The binder covered a patch of an actinomycete DUF2470 domain-containing protein where helices, strands and loops meet. The helices present aspartates and arginines among aliphatic side chains, and histidines are scattered across the surface.

Target: MNDDHADDALLICRVLGGQPDAQRAVTHGLDSEAMHFTAWTGATSVEVSVPFDEPVHERPQLRLAVVRLHDRACDAAGLPRRAH

Starting binder: MKEREQEQGSLEALLDEALDIAFDIAQEMERRVEERARAGGGTEAERRREREIVEEVQSAATSFLLAVTLAVLRRRE

Here is the predicted structure of the unmutated complex.
């Protein structure tokens, strides 16, 4: 299950995905342009797409793209970025 | 040998290899499903199920990427 990173997906959906009241979120895919999530507010779910800063065309760049997405979410939430 | 530094870099390299394998498996499954569909193999219901399985594998690989990337960051001191 995604318990260890559930807060991270939720943070991204809340502050970058326009779902400030979401209570749970999971990622279920990505493409070169965005990471895709499902977010829940109560019994209602919504599909959320959060774009990467730049299109990702190569797999070695995916980890960095995820780090950057999370850094953006921290900035938007007023939280310190994690060290890399 | 510099065991501690080598072990840290080796862990990250192993994780990168695991991510490559996961996405390679998903990509290969998708390729094979497409080839079967082009060749007219299977029923419509079977092809739909095959596409659903490919999507599930892709989803699992994406969840693994997120989990590994952020769990490694979380465990650093």
């Amino acid at each position: 299950m995604n318990d260890d990173h559930a807060d991270d997906a939720l943070l991204i959906c809340r502050v970058l995905g326009g779902q400030p009241d979401a209570q749970r979120a999971v990622t279920h895919g990505l493409d070169s342009e965005a990471m895709h999530f499902t977010a829940w507010t109560g019994a209602t779910s919504v599909e959320v797409s959060v774009p990467f800063d730049e299109p990702v065309h190569e797999r070695p760049q995916l980890r960095l793209a995820v780090v950057r997405l999370h850094d953006r979410a921290c900035d938007a939430a007023g939280l310190p970025r994690r060290a890399h | 040998m510099k065991e501690r530094e080598q072990e840290q870099g080796s862990l990250e390299a192993l994780l990168d290899e695991a991510l490559d394998i996961a996405f390679d498996i998903a990509q290969e499954m998708e390729r094979r499903v497409e080839e079967r569909a082009r060749a007219g193999g299977g029923t419509e219901a079977e092809r739909r199920r095959e596409r659903e399985i490919v999507e599930e594998v892709q989803s699992a690989a994406t969840s693994f990427l997120l989990a590994v990337t952020l769990a490694v960051l979380r465990r650093r001191e």

All structures were modeled, and every verdict on binding is a prediction drawn from them, not a measurement.

## Mutant 1

Glutamine in place of Leu66, isoleucine in place of Leu70 and leucine in place of Arg74, all on binder helix 3, were predicted to impair binding. Neither this mutant nor the starting design docked convincingly, so contacts could not explain the difference. The starting design remained the current lead.

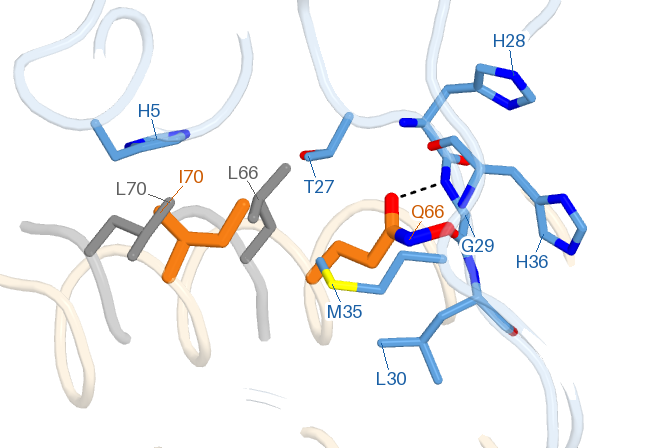
Gln66 and Ile70 near target His5, Thr27 and Met35, with the old binder laid onto the new pose, old side chains gray, new ones orange and target residues blue. Each close-up shows one of several predicted models, with close polar atoms joined by dashes; the description keeps to bonds found in a majority of the models.

## Mutant 2

Proline in place of Glu3 and alanine in place of Ser59 were computed to be favorable, and both were kept. The binder now took up a defined position, with Ala59 on helix 3 against target His28, while Pro3 on helix 1 made no lasting contact. A methyl group may suit that ring better than a hydroxyl that must shed water, though neither mutation was tested alone.

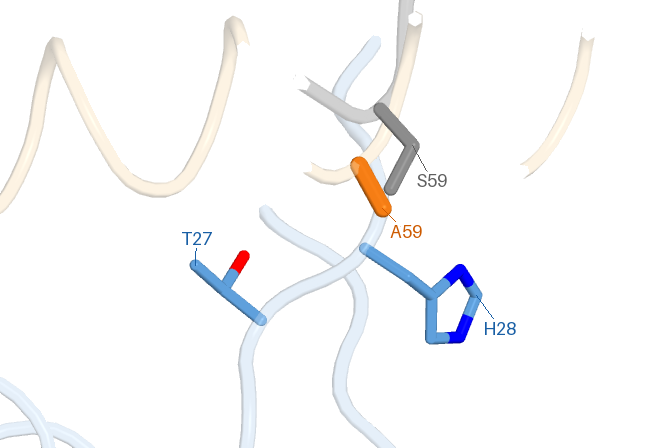
Alanine in place of Ser59, with target Thr27 and His28.

## Mutant 3

Threonine in place of Ser63 and glutamine in place of Glu77 were predicted to impair binding severely. In the current lead, Ser63 on helix 3 hydrogen-bonded to the backbone of target Thr27, and the terminal Glu77 grazed target Arg82. The mutant could not be placed reliably, leaving the cause unclear, and was discarded.

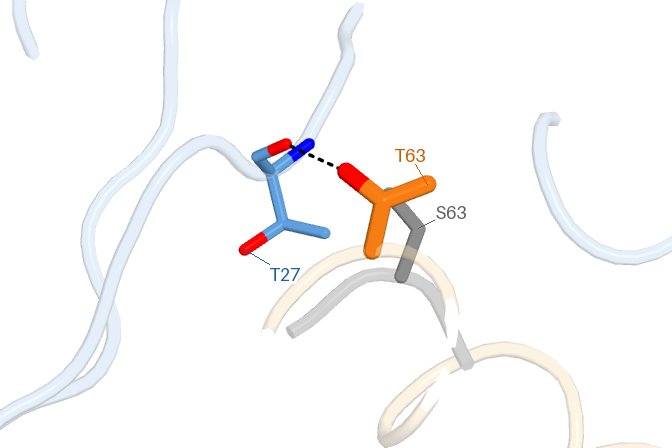
Threonine in place of Ser63, with target Thr27.

## Mutant 4

Tryptophan in place of Glu12, tyrosine in place of Phe23 and glutamine in place of Thr62 were computed to be strongly unfavorable and were dropped. On helix 2, Glu12 had brushed target Arg63, and Phe23 had rested on target Arg59 and Leu62. On helix 3, Thr62 had fitted against target Thr27, Gly29 and Leu30. All three replacements were bigger, so crowding might explain why no clear binding mode remained.

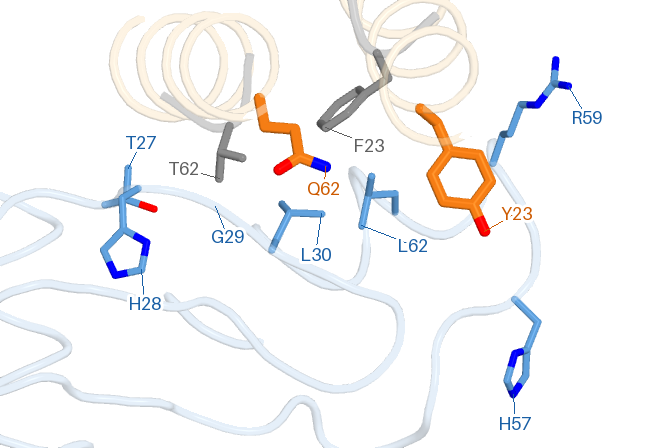
Gln62 and Tyr23 in the mutant, with target Thr27 to Leu30, Arg59 and Leu62.

## Mutant 5

With alanine in place of Arg38, phenylalanine in place of Ala67 and histidine in place of Leu73, binding was predicted to improve, and this became the current lead. Position 38 on helix 2 had no stable partner either way. On helix 3, Phe67 met target His5 as alanine had, perhaps covering more of its ring. His73 lay against target Val67, whereas leucine had touched target His84.

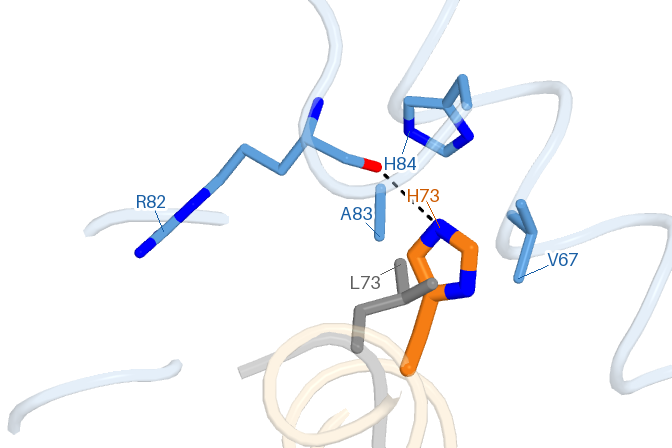
Histidine in place of Leu73, with target Val67 and His84.

## Mutant 6

Alanine in place of Arg75 and glutamine in place of Glu77 were computed to be favorable and were carried forward. Neither old residue engaged the target steadily in the current lead, nor did Ala75. Gln77, however, hydrogen-bonded to the backbone of target Arg82 and nestled against that residue and target His84. An amide can donate a hydrogen bond where a carboxylate cannot, which may have helped secure the binder's tail.

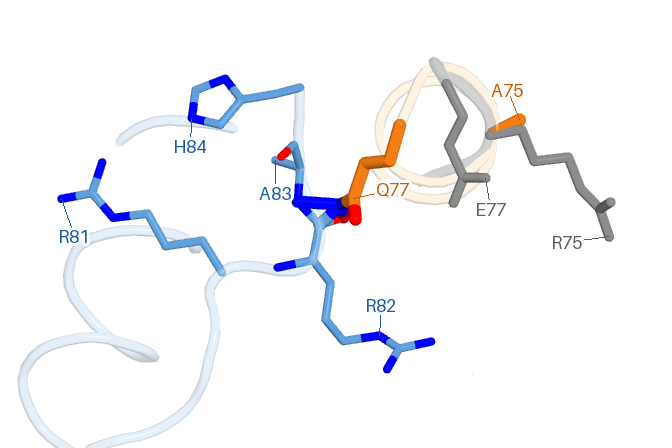
The Gln77 and Ala75 mutations, with target Arg81 to His84.

## Mutant 7

Phenylalanine in place of both Leu66 and His73, with leucine in place of Arg74, was predicted to impair binding greatly. Leu66 had contacted target His5, Ala9 and Thr27, His73 had touched target Val67 and Ala83, and Arg74 had formed a salt bridge with target Asp8. The mutant found no dependable placement and was set aside. Extra bulk or the missing charge could have been responsible.

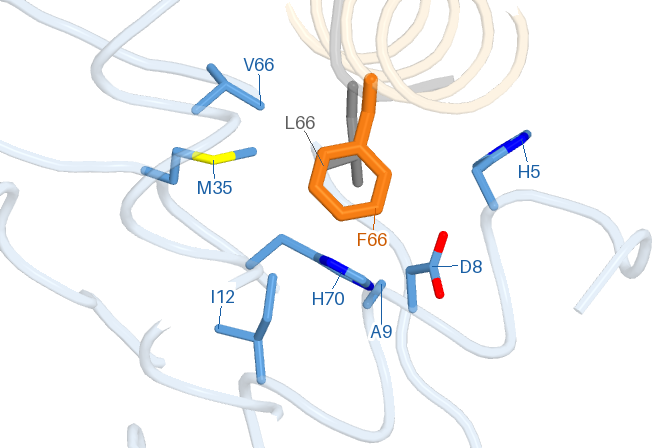
Phenylalanine in place of Leu66, with target His5, Asp8 and Ala9.

## Mutant 8

Tryptophan in place of both Phe23 and Leu65, with tyrosine in place of Arg74, was computed to be highly unfavorable, leaving the current lead unchanged. Trp65 on helix 3 kept leucine's contacts with target Leu62, Arg63 and Val66 and added Leu30. Tyr74 traded the salt bridge to target Asp8 for hydrogen bonds to target His70 and Asp71.

On helix 2, Trp23 lost phenylalanine's contacts with target Leu30 and Arg59. Binder Asp20 and Asp24 lost a hydrogen bond and a salt bridge, respectively, to that arginine, and binder Leu19 left target Arg63. These losses apparently outweighed the new contacts.

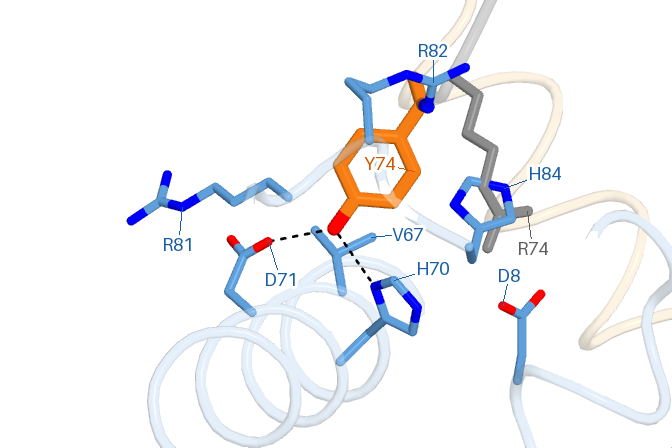
Tyrosine in place of Arg74, with target Asp8, His70, Asp71 and Arg82.

## Mutant 9

Tryptophan in place of Leu15, alanine in place of Asp20 and asparagine in place of Arg74 were predicted to impair binding sharply and were not kept. Leu15 on helix 2 had no regular partner, but Asp20 had paired with target Arg59, and Arg74 with target Asp8. Removing those complementary charges plausibly explains why docking became uncertain.

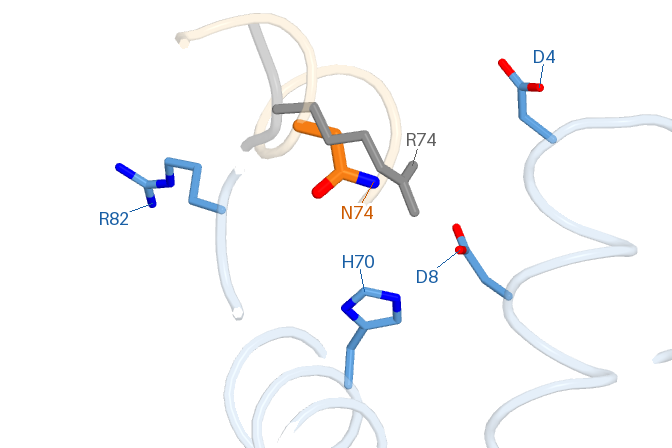
Asparagine in place of Arg74, with target Asp8 and Arg82.

## Mutant 10

Isoleucine in place of Thr62 and phenylalanine in place of Gln77 were computed to be very unfavorable. No credible complex emerged, and the current lead stood. Thr62 had sat against target Thr27, Gly29, Leu30 and Met35, where isoleucine may be too large. Phenylalanine's side chain also could not reproduce glutamine's hydrogen bond to target Arg82.

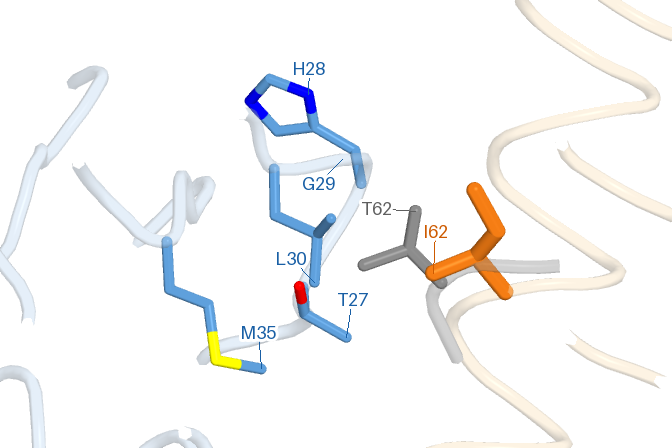
Isoleucine in place of Thr62, with target Thr27 to Leu30 and Met35.

## Mutant 11

Lysine in place of Gln58, leucine in place of Phe67 and methionine in place of Gln77 were predicted to impair binding heavily. The mutant lacked a settled orientation and was rejected. Gln58 on helix 3 had only skimmed target His28, so likelier causes were losing the aromatic ring beside target His5 or the amide bonded to target Arg82.

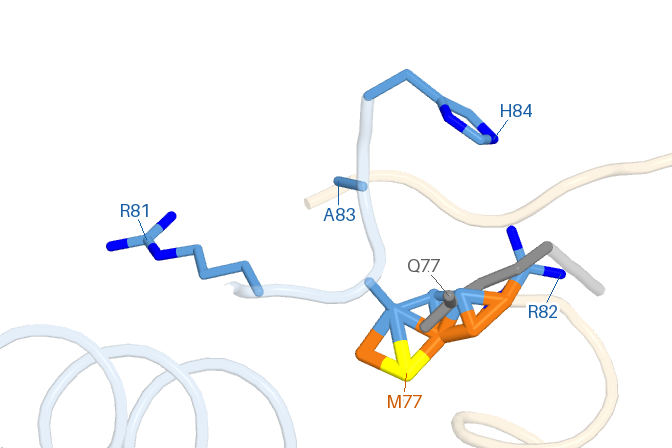
Methionine in place of Gln77, with target Arg81 to His84.

## Mutant 12

With tyrosine in place of Glu12, leucine in place of Thr62 and lysine in place of Arg74, the mutant was computed to be strongly unfavorable and was abandoned. Its position on the target was unresolved. Glu12 had made a backbone hydrogen bond with target Arg63. Leucine may have crowded the target strand, and lysine, although positive, may not reach target Asp8 as arginine did.

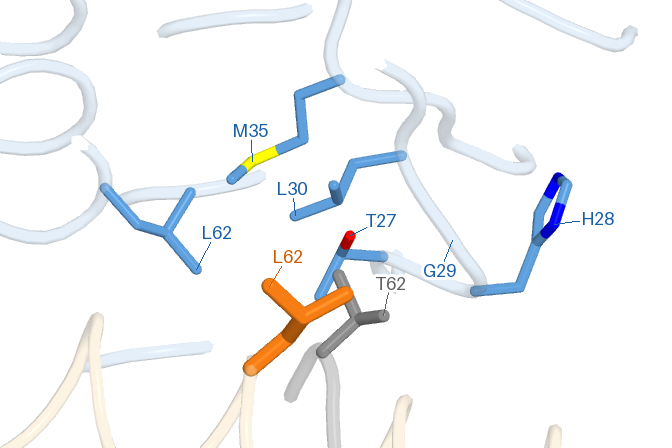
Leucine in place of Thr62, with target Thr27 to Leu30 and Met35.

## Mutant 13

Arginine in place of Gln58, threonine in place of Ser63 and tryptophan in place of Arg74 were predicted to impair binding severely, so none was retained. Arg58 still only grazed target His28, and Thr63 preserved the hydrogen bond to target Thr27. Trp74 leaned on target Arg82 but gave up the salt bridge to target Asp8, a plausible cost. Elsewhere, binder Ala59 lost its backbone hydrogen bond with target His28, while binder Phe23 and Thr62 parted from target Leu30 and Met35, respectively.

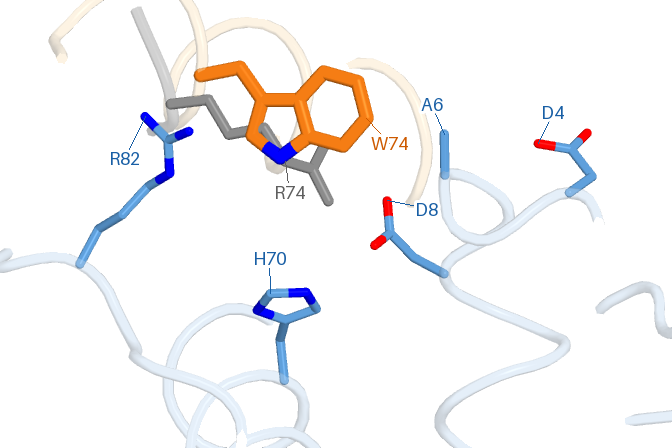
Tryptophan in place of Arg74, with target Asp8 and Arg82.

## Mutant 14

Glutamate in place of Asp20 and isoleucine in place of Ala59 were computed to be unfavorable and were passed over. Glu20 kept the backbone hydrogen bond to target Arg59 but lost the salt bridge, suggesting that length mattered as well as charge. Ile59 touched target Val26 and His28 but lost alanine's backbone hydrogen bond to the latter. Its bulk may have shifted helix 3, since binder Ser63 lost its bond to target Thr27 and binder Thr62 exchanged target Leu30 and Met35 for His28.

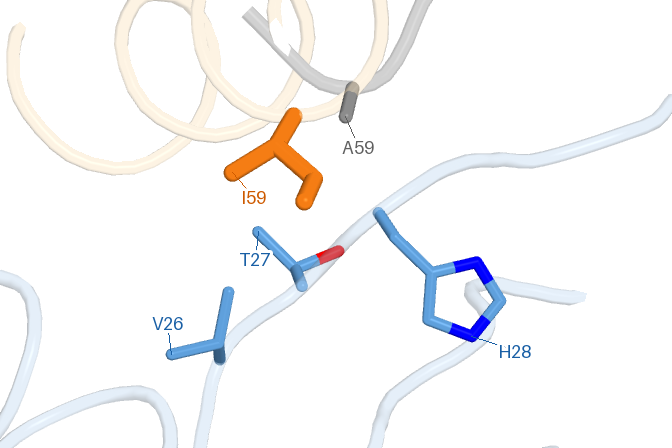
Isoleucine in place of Ala59, with target Val26, Thr27 and His28.

## Mutant 15

Aspartate in place of Glu12, with isoleucine in place of both Leu19 and Ala60, was predicted to improve binding, making this the current lead. Asp12 formed a salt bridge with target Arg63, where glutamate had offered packing and a backbone hydrogen bond. Ile19 touched the same arginine as leucine had, and position 60 on helix 3 remained without a steady partner. The salt bridge was the likeliest benefit, though no mutant isolated it.

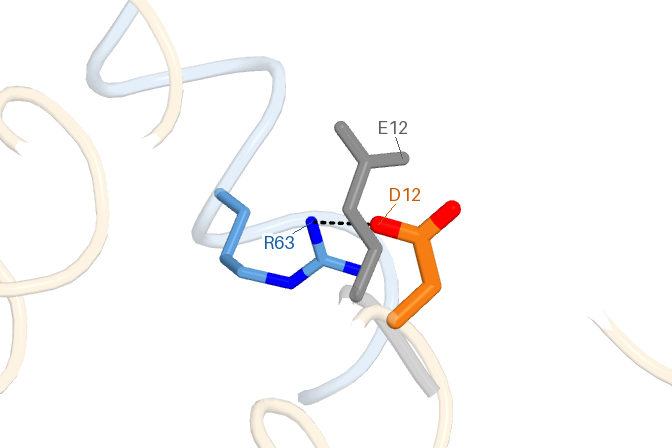
Aspartate in place of Glu12, with target Arg63.

## Mutant 16

Arginine in place of Ser10, valine in place of Leu15 and aspartate in place of Gln27, all on helix 2, were computed to be roughly neutral and were not adopted. Position 10 made no persistent contact, and Val15 touched target Arg63 as Leu15 now did. Asp27 turned a hydrogen bond with target Arg59 into a salt bridge, perhaps adding little because binder Asp20 and Asp24 already paired with that arginine.

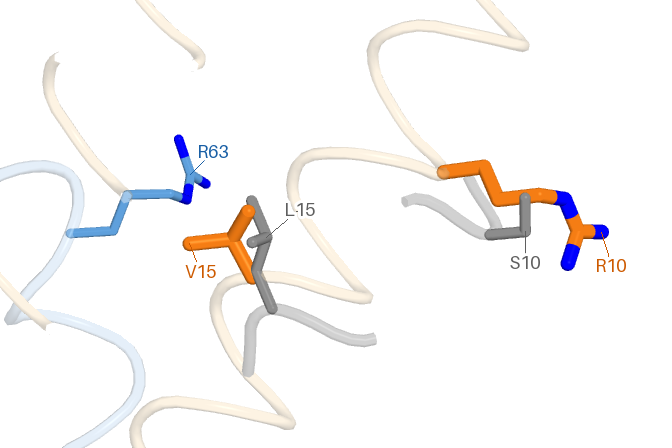
The Val15 and Arg10 mutations, with target Arg63.

## What the predictions favor

Mutant 15 was the best design overall, predicted to bind far better than the start. It carried Pro3, Asp12, Ile19, Ala38, Ala59, Ile60, Phe67, His73, Ala75 and Gln77.

Final binder: MKPREQEQGSLDALLDEAIDIAFDIAQEMERRVEERAAAGGGTEAERRREREIVEEVQAIATSFLLFVTLAVHRARQ

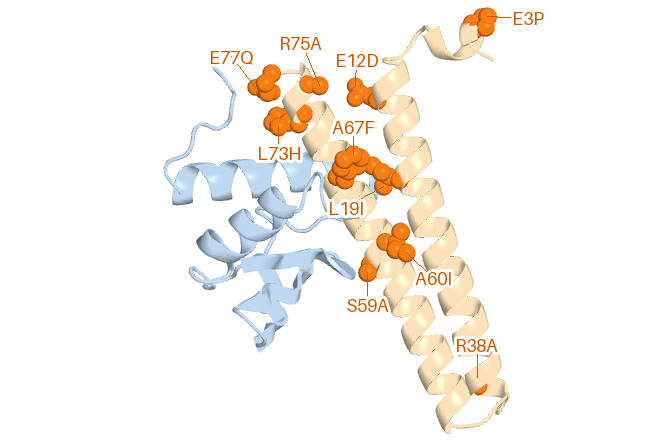
The final complex, with the target pale blue, the binder pale orange and side chains that differ from the start as orange spheres.

On binder helix 2, the predictions favored short acidic side chains facing the target's arginines: Asp12 and Asp16 for target Arg63, and Asp20 and Asp24 for target Arg59. Binder Leu15, Ile19 and Phe23 supplied nonpolar packing against those arginines.

On helix 3, they favored small residues along the target strand from Thr27 to Leu30, namely Ala59, Thr62 and a hydrogen-bonding Ser63. Binder Leu65, Leu66 and Leu70 covered the target's helices, and Phe67 met target His5. Near the tail, the preferred residues were Arg74, paired with target Asp8 despite the nearby positive charge of target Arg82, and Gln77 against the target's terminal loop.

The predictions argued against enlarging binder positions 23, 59 or 62, replacing Asp20 or Arg74, or making position 77 hydrophobic. Because mutations always came in groups, each of these preferences remains an inference.